The target is an FAS1-like dehydratase domain-containing protein from Rhodococcus, possibly a single domain of it.

Target sequence: MRGDQVIGLQLPKFGLTVDRSEVVDFALSIGESRPQFTDVEAARAMGHRDVVLPPTYLFSLEFKRPEPYLAVERLGATLSSVLHAEQSFKYSATCHAGDRLDFDPRIDDYFEKSQGRLGFLRRRTTVTREGEPVATLENLVAIRWGADS

Starting binder sequence: MEEKVKGELRIKITLKDGKATVRLSGDEEIVEEMKKNKKELRKLVKQVAEKFGKKISENVPIEIIEE

This is the structural model for those sequences.
């Protein structure tokens, strides 16, 4: 069964320090001009220790992980077989540039529909800062079997 | 300086027939704010497409649906 290869799979854990210039570049690229996302001194005046991460930026950081396609490859799928994705963000605390974030990605589910022609792969990633939870990320991708090998 | 828990934001992206559909759900206030930031949603769509080997145009039509 395809799911036996991936359900419960611990993906490589990784950590990083959030780079201020990368956060500001991301904010500008999405047209975010509010000062807490782009200006350290303004962010500090508002009570933040540094610029604030835009809500979807953690997705960009999660893809810095080692072997980013490990689970898809273990299933024997190719990226061209992916039909759509769902991305979820659940925050427990605000993240800022300069934070040391640790990512703990795990495949927590795989299931099929349409008599095995569609597979659904779910990755759940716990994000912590100094051991305290700051976010949970979920990614669900739909894989079409039989359209590509 | 830490802020307390914010609610959930769920984003579902589907790429089909040269179009992207973005379905938003979660905490009402967060979803309303995300709907206003269409450039962030467009960038996320492009990132998802790139990371999963899907080709899309720079000006891909994006439909935003609140669920």
């Amino acid at each position: 069964m395809r799911g036996d290869q991936v359900i419960g799979l611990q993906l490589p854990k990784f950590g990083l320090t959030v780079d201020r210039s990368e956060v500001v570049d991301f904010a500008l690229s999405i047209g975010e001009s509010r000062p807490q996302f782009t200006d350290v001194e303004a962010a500090r005046a508002m009570g933040h220790r540094d610029v604030v991460l835009p809500p979807t930026y953690l997705f960009s950081l999660e893809f810095k992980r080692p072997e980013p396609y490990l689970a898809v490859e273990r299933l024997g799928a190719t990226l061209s077989s992916v039909l759509h994705a769902e991305q979820s963000f659940k925050y427990s605390a605000t993240c800022h540039a300069g934070d040391r974030l640790d990512f703990d990605p795990r495949i927590d589910d795989y299931f099929e529909k349409s008599q095995g022609r569609l597979g659904f792969l779910r990755r759940r990633t716990t994000v912590t800062r100094e051991g305290e939870p700051v976010a949970t990320l979920e990614n669900l991708v739909a894989i079409r079997w039989g359209a590509d090998s | 300086m830490e802020e307390k828990v914010k609610g959930e934001l769920r984003i579902k992206i589907t790429l089909k027939d040269g179009k992207a559909t973005v379905r938003l759900s979660g905490d009402e206030e967060i979803v309303e704010e995300m709907k206003k930031n269409k450039k962030e949603l467009r960038k996320l769509v492009k990132q998802v497409a790139e990371k999963f080997g899907k080709k899309i145009s720079e000006n891909v039509p994006i439909e935003i649906i609140e669920e």

All structures and outcomes here are computed by a prediction model, and real binding may differ.

## Round 1: K6->I

Introduce K6->I and the prediction is no shift in binding. In a binder loop, K6 only brushes the target's Y91. Isoleucine lies against target Y91, S92 and A93 and forms a backbone hydrogen bond with Y91. The added contacts bring no evident benefit, and the starting design remains the baseline.

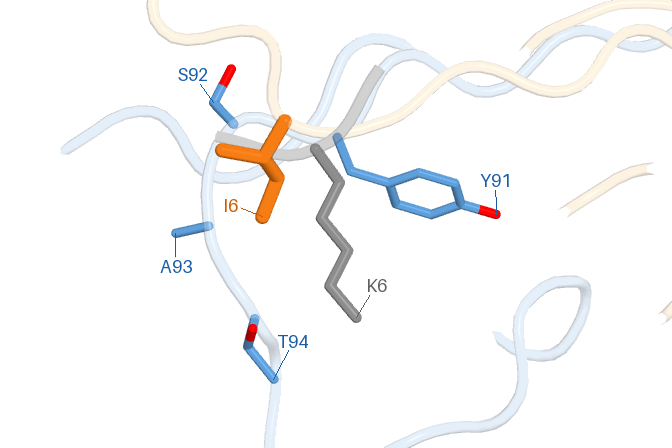
K6->I near target Y91, S92, A93 and T94, with the old side chain gray, the new one orange and target residues blue. Each close-up shows one of several predicted models, with close polar atoms joined by dashes; the text counts only contacts that most of the models share.

## Round 2: K12->Y

For K12->Y, predicted binding heads neither up nor down. Lysine and tyrosine both rest against the target's E86 from the binder's first strand. The lysine makes no salt bridge with that glutamate, which may be why its charge is dispensable. K12 stays.

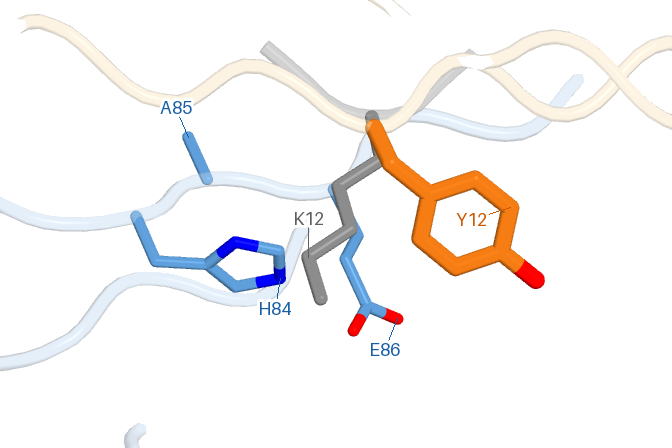
K12->Y beside target H84, A85 and E86.

## Round 3: I13->M

Set against the baseline, the I13->M variant is indistinguishable in predicted binding. I13 pairs with the target's A85 through the backbone. Methionine keeps this bond, leans on A85 and adds a backbone hydrogen bond to target H84. Strand pairing is available to either hydrophobic residue, which probably makes them interchangeable here. The change is not kept.

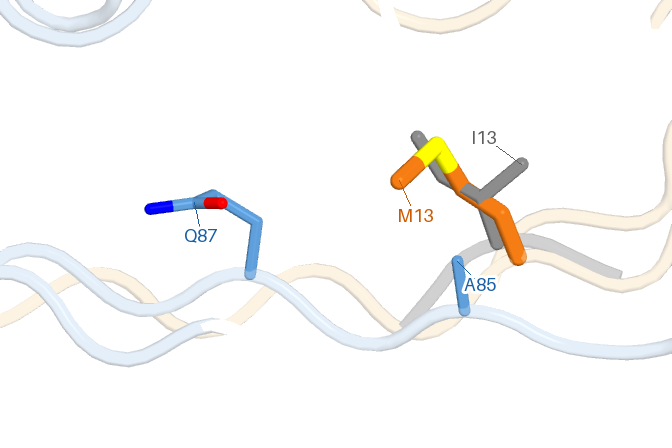
I13->M with target A85 and Q87.

## Round 4: F52->Q

With F52->Q, affinity for the target is expected to stay put. F52, on the binder's second helix, covers the hydrophobic target residues V82 and V141, while glutamine reaches only V82. Losing both the ring and the V141 contact at no clear cost suggests that this patch contributes modestly. The baseline keeps F52.

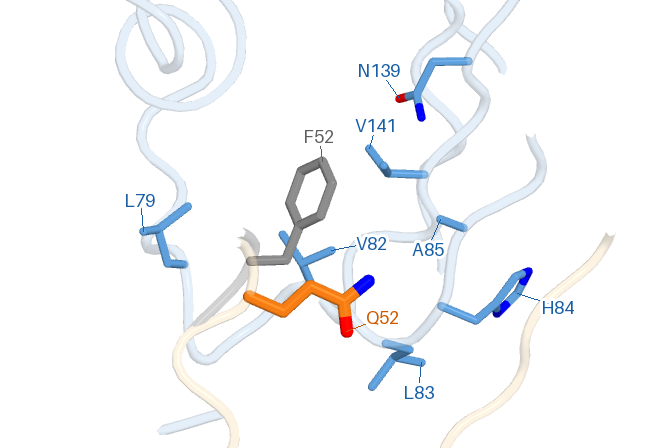
F52->Q among target L79, V82, H84 and V141.

## Round 5: E2->Q

Under E2->Q, the modelled affinity does not move. E2, in the binder's opening loop, has no stable contact with the target, and glutamine merely grazes target G47. Elsewhere, binder L9, I11 and I13 lose their backbone bonds to the target, while E8, L9 and L44 gain packing. The contacts do not explain why so much rearrangement has so little effect. E2 is retained.

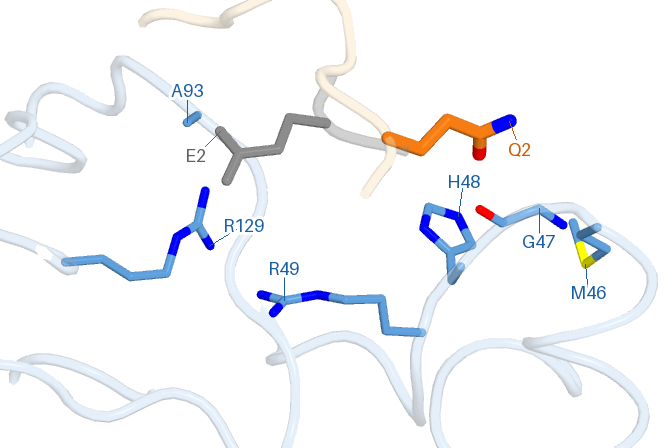
E2->Q near target M46, G47, H48 and R49.

## Round 6: G7->A

It would seem that G7->A leaves predicted affinity higher. The glycine, in the binder's first strand, makes only glancing contact with target F89 and Y91. Alanine forms a backbone hydrogen bond with Y91, extending the strand pairing. Binder E8 also settles against target K90 and binder I13 bonds to target H84, although binder R10 comes near the like charge of K90.

Alanine is less flexible than glycine and plausibly steadies the strand. That may matter more than the bond itself, since a Y91 bond from position 6 brought no gain in round 1. G7->A joins the baseline.

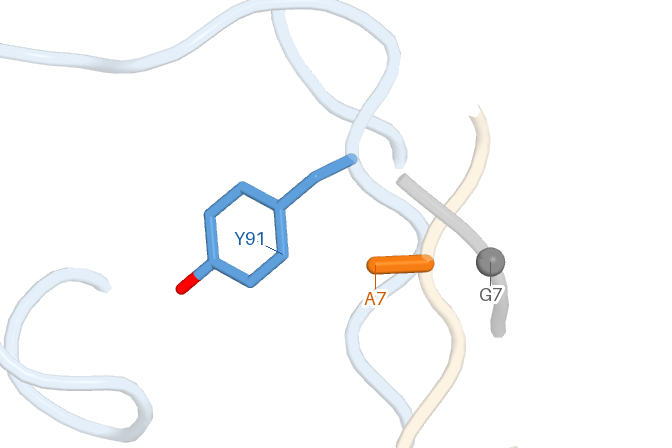
G7->A next to target Y91.

## Round 7: E40->D

Introduce E40->D and what the model gives is a decline in binding. From the second helix, E40 lies against target I30 and T56 and hydrogen bonds to both the side chain and the backbone of T56. Aspartate keeps the packing and the side-chain bond but loses the backbone bond. Binder I13 and T14 also lose hydrogen bonds to target H84.

The charge is the same, so the likely problem is reach: aspartate is one methylene shorter. E40 stays.

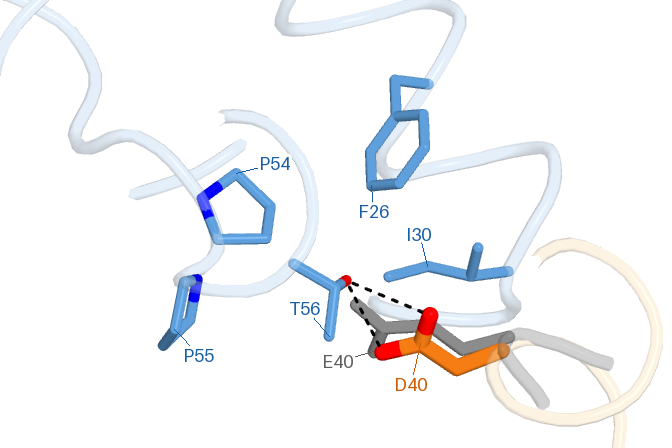
E40->D with target F26, I30, P55 and T56.

## Round 8: L44->H

For L44->H, the direction of predicted binding is upward. Leucine on the second helix contacts the target's F59, and histidine touches both F59 and Q87. Binder V5 and K6 also gain contacts along target K90 to S92, while the salt bridge from binder E33 to target R34 disappears.

A flat ring with polar nitrogens may suit a site between an aromatic residue and an amide better than leucine does, though no hydrogen bond from the histidine is seen. The baseline now carries G7->A + L44->H.

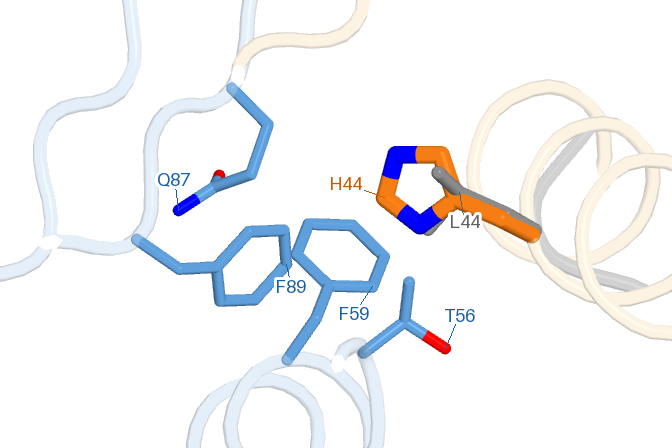
L44->H among target T56, F59, Q87 and F89.

## Round 9: L15->D

Compared with the baseline, the L15->D variant is predicted to bind less well. L15, in the first strand, makes a backbone hydrogen bond with target L83. Aspartate has no lasting contact, and binder I13 and T14 lose their bonds to target H84. Gains elsewhere, including the restored salt bridge to target R34, do not compensate.

Aspartate is a poor strand former and puts a charge near a target leucine, so it probably loosens this end of the pairing. The change is dropped.

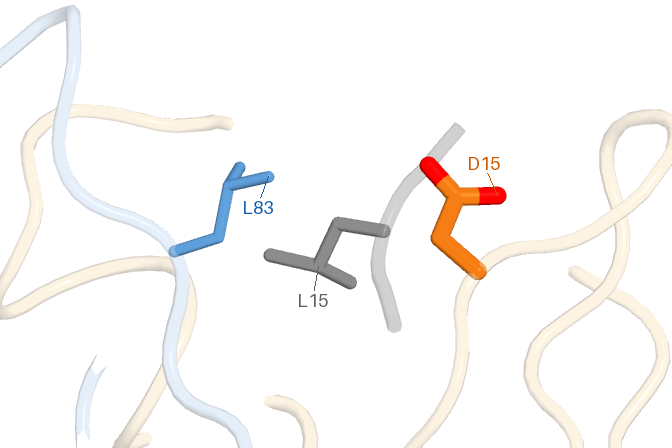
L15->D beside target L83.

## Round 10: K51->E

In the event of K51->E, predicted affinity holds steady. K51, on the second helix, rests against target F63 and Y69, close to the positive charges of target R65 and R123. Glutamate forms a salt bridge with R65 and keeps the F63 contact and the backbone hydrogen bond to Y69, but no longer packs against Y69. The better charge match may be offset by that loss, or may count for little near solvent. K51 remains.

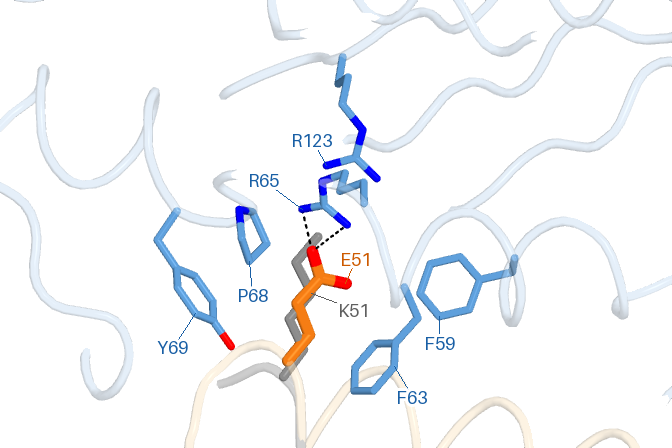
K51->E with target F63, R65, Y69 and R123.

## Round 11: K6->E

Under K6->E, computed affinity is essentially unchanged. In the current baseline, K6 has a backbone bond with target Y91 and touches S92, whereas glutamate only skims Y91. Together with round 1, this suggests that the loop position accepts positive, negative and hydrophobic side chains alike. The baseline is unaltered.

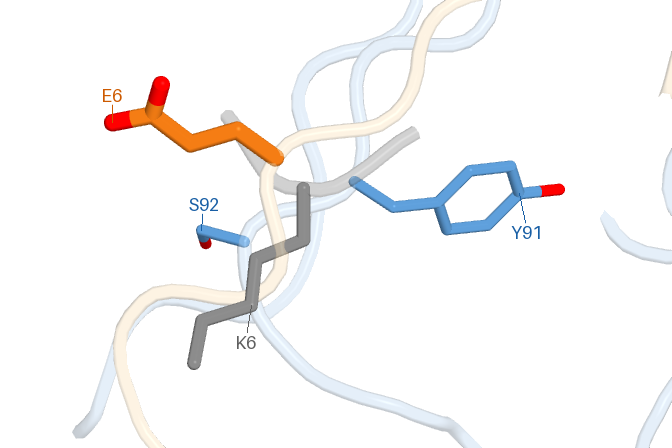
K6->E near target Y91 and S92.

## Round 12: L15->F

L15->F appears to leave predicted affinity where it was. Phenylalanine preserves leucine's backbone bond with target L83. Elsewhere the salt bridge to target R34 returns, while binder A7 and E40 lose some packing. Read alongside round 9, the result suggests that position 15 needs a strand-friendly hydrophobic residue, with some freedom in size. L15 stays.

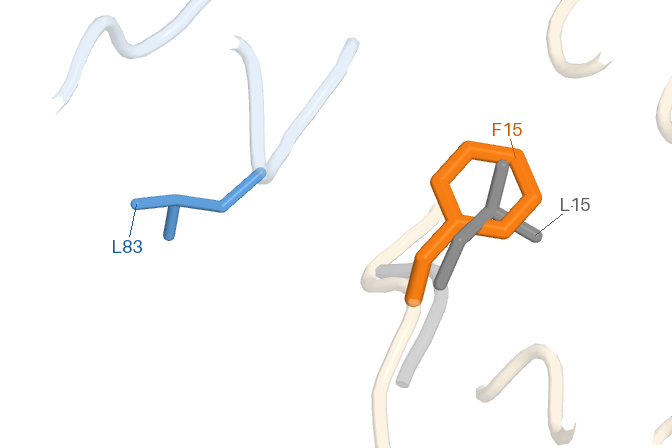
L15->F beside target L83.

## Round 13: N37->Q

Introduce N37->Q and no shift in binding is expected. N37, in the loop between the binder's helices, hydrogen bonds to the backbone of target I30 and G31. The longer glutamine bonds to target E32 instead. Either amide finds a partner in this stretch, so the exchange is probably an even one. It is not carried forward.

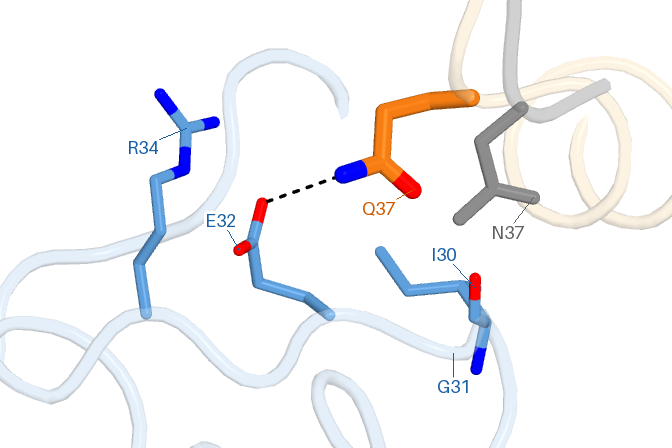
N37->Q with target I30, G31, E32 and R34.

## Round 14: V48->A

For V48->A, predicted binding goes up. Valine on the second helix contacts target F59, and the smaller alanine touches both F59 and H84. Binder I13 now packs against H84, while the hydrogen bonds from I13 and T14 to that residue are lost. Salt bridges form from binder R10 to target E86 and from binder E33 to target R34.

A smaller residue gaining a neighbor suggests that the helix can sit closer once valine's branches are gone. Alanine also favors helices more than valine does. V48->A enters the baseline.

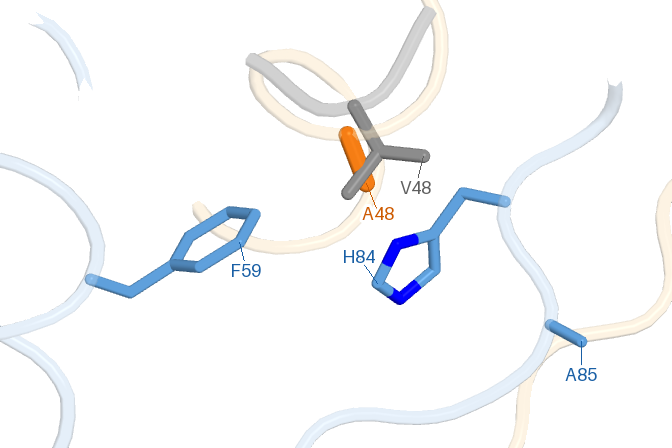
V48->A with target F59, H84 and A85.

## Round 15: K4->G

Measured against the baseline in the model, the K4->G variant binds about equally well. K4, in the opening loop, has only a faint contact with target S92, and glycine is similarly loose near Y91 and S92. The lysine side chain seems to do little at the interface. The change is not adopted.

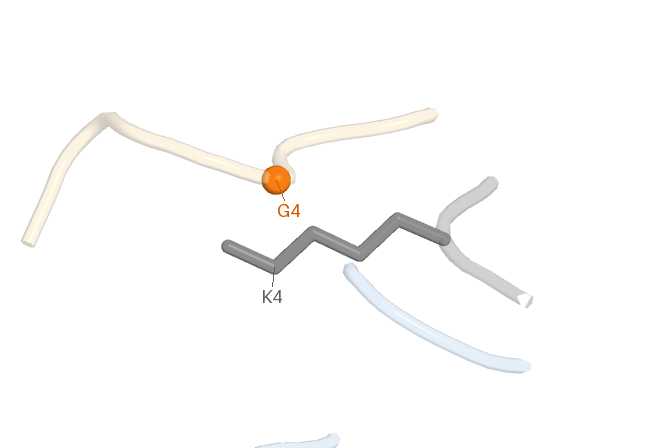
K4->G, with the old binder laid onto the new pose and no target residue close enough to draw.

## Round 16: F52->Y

With F52->Y, affinity is predicted to stay level. Both rings lie against target Y69, V82 and V141, and the added hydroxyl finds no hydrogen bond with the target. As with glutamine in round 4, the position appears tolerant of added polarity. F52 is kept.

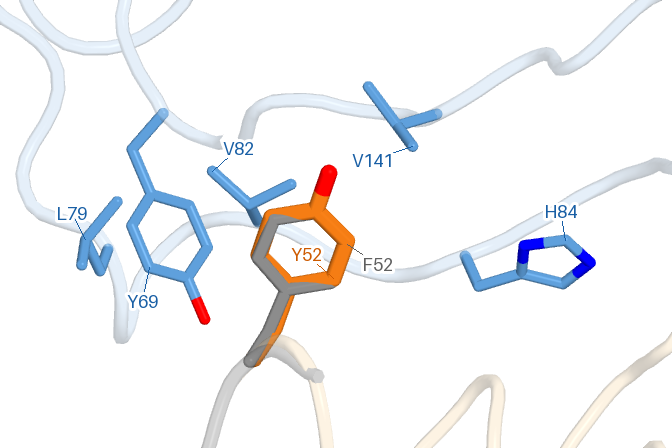
F52->Y among target Y69, L79, V82 and V141.

## The resulting design

The best design carries G7->A + L44->H + V48->A. It is predicted to bind far better than the start, with a confidently modelled interface.

Final binder sequence: MEEKVKAELRIKITLKDGKATVRLSGDEEIVEEMKKNKKELRKHVKQAAEKFGKKISENVPIEIIEE

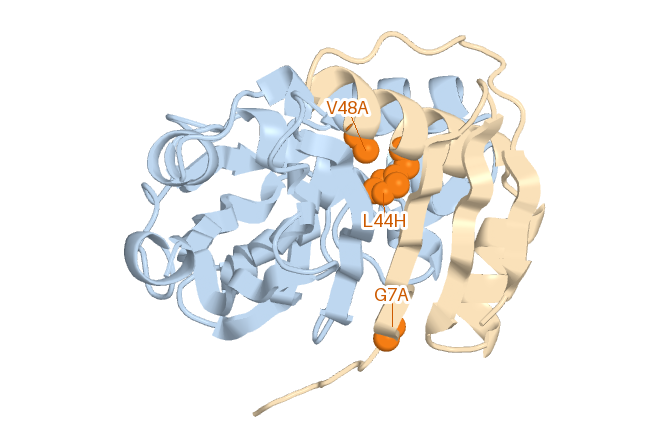
The whole final complex, with the target pale blue, the binder pale orange and the side chains that differ from the start as orange spheres.

## What this target wants

The predictions favor a binder strand paired along the target's A85 to Y91, with binder A7, L9, I11 and I13 bonding through their backbones to Y91, F89, Q87 and A85 respectively. Alanine is preferred to glycine at position 7. Position 13 accepts isoleucine or methionine, and position 15 leucine or phenylalanine, but aspartate at 15 is best avoided. Binder R10 adds a salt bridge to target E86.

The second helix supplies much of the side-chain contact. The predictions favor glutamate at 40, long enough to reach the backbone of target T56, over the shorter aspartate. They prefer histidine to leucine at 44, against target F59, Q87 and F89, and a small alanine to valine at 48, against target F59 and H84.

Binder positions 2, 4, 6, 12, 37, 51 and 52 tolerate the changes tried, and extra contacts or a better charge match there bring no predicted gain. The modelled improvements come from the residue that seems to steady the strand and from the helix's fit around target F59.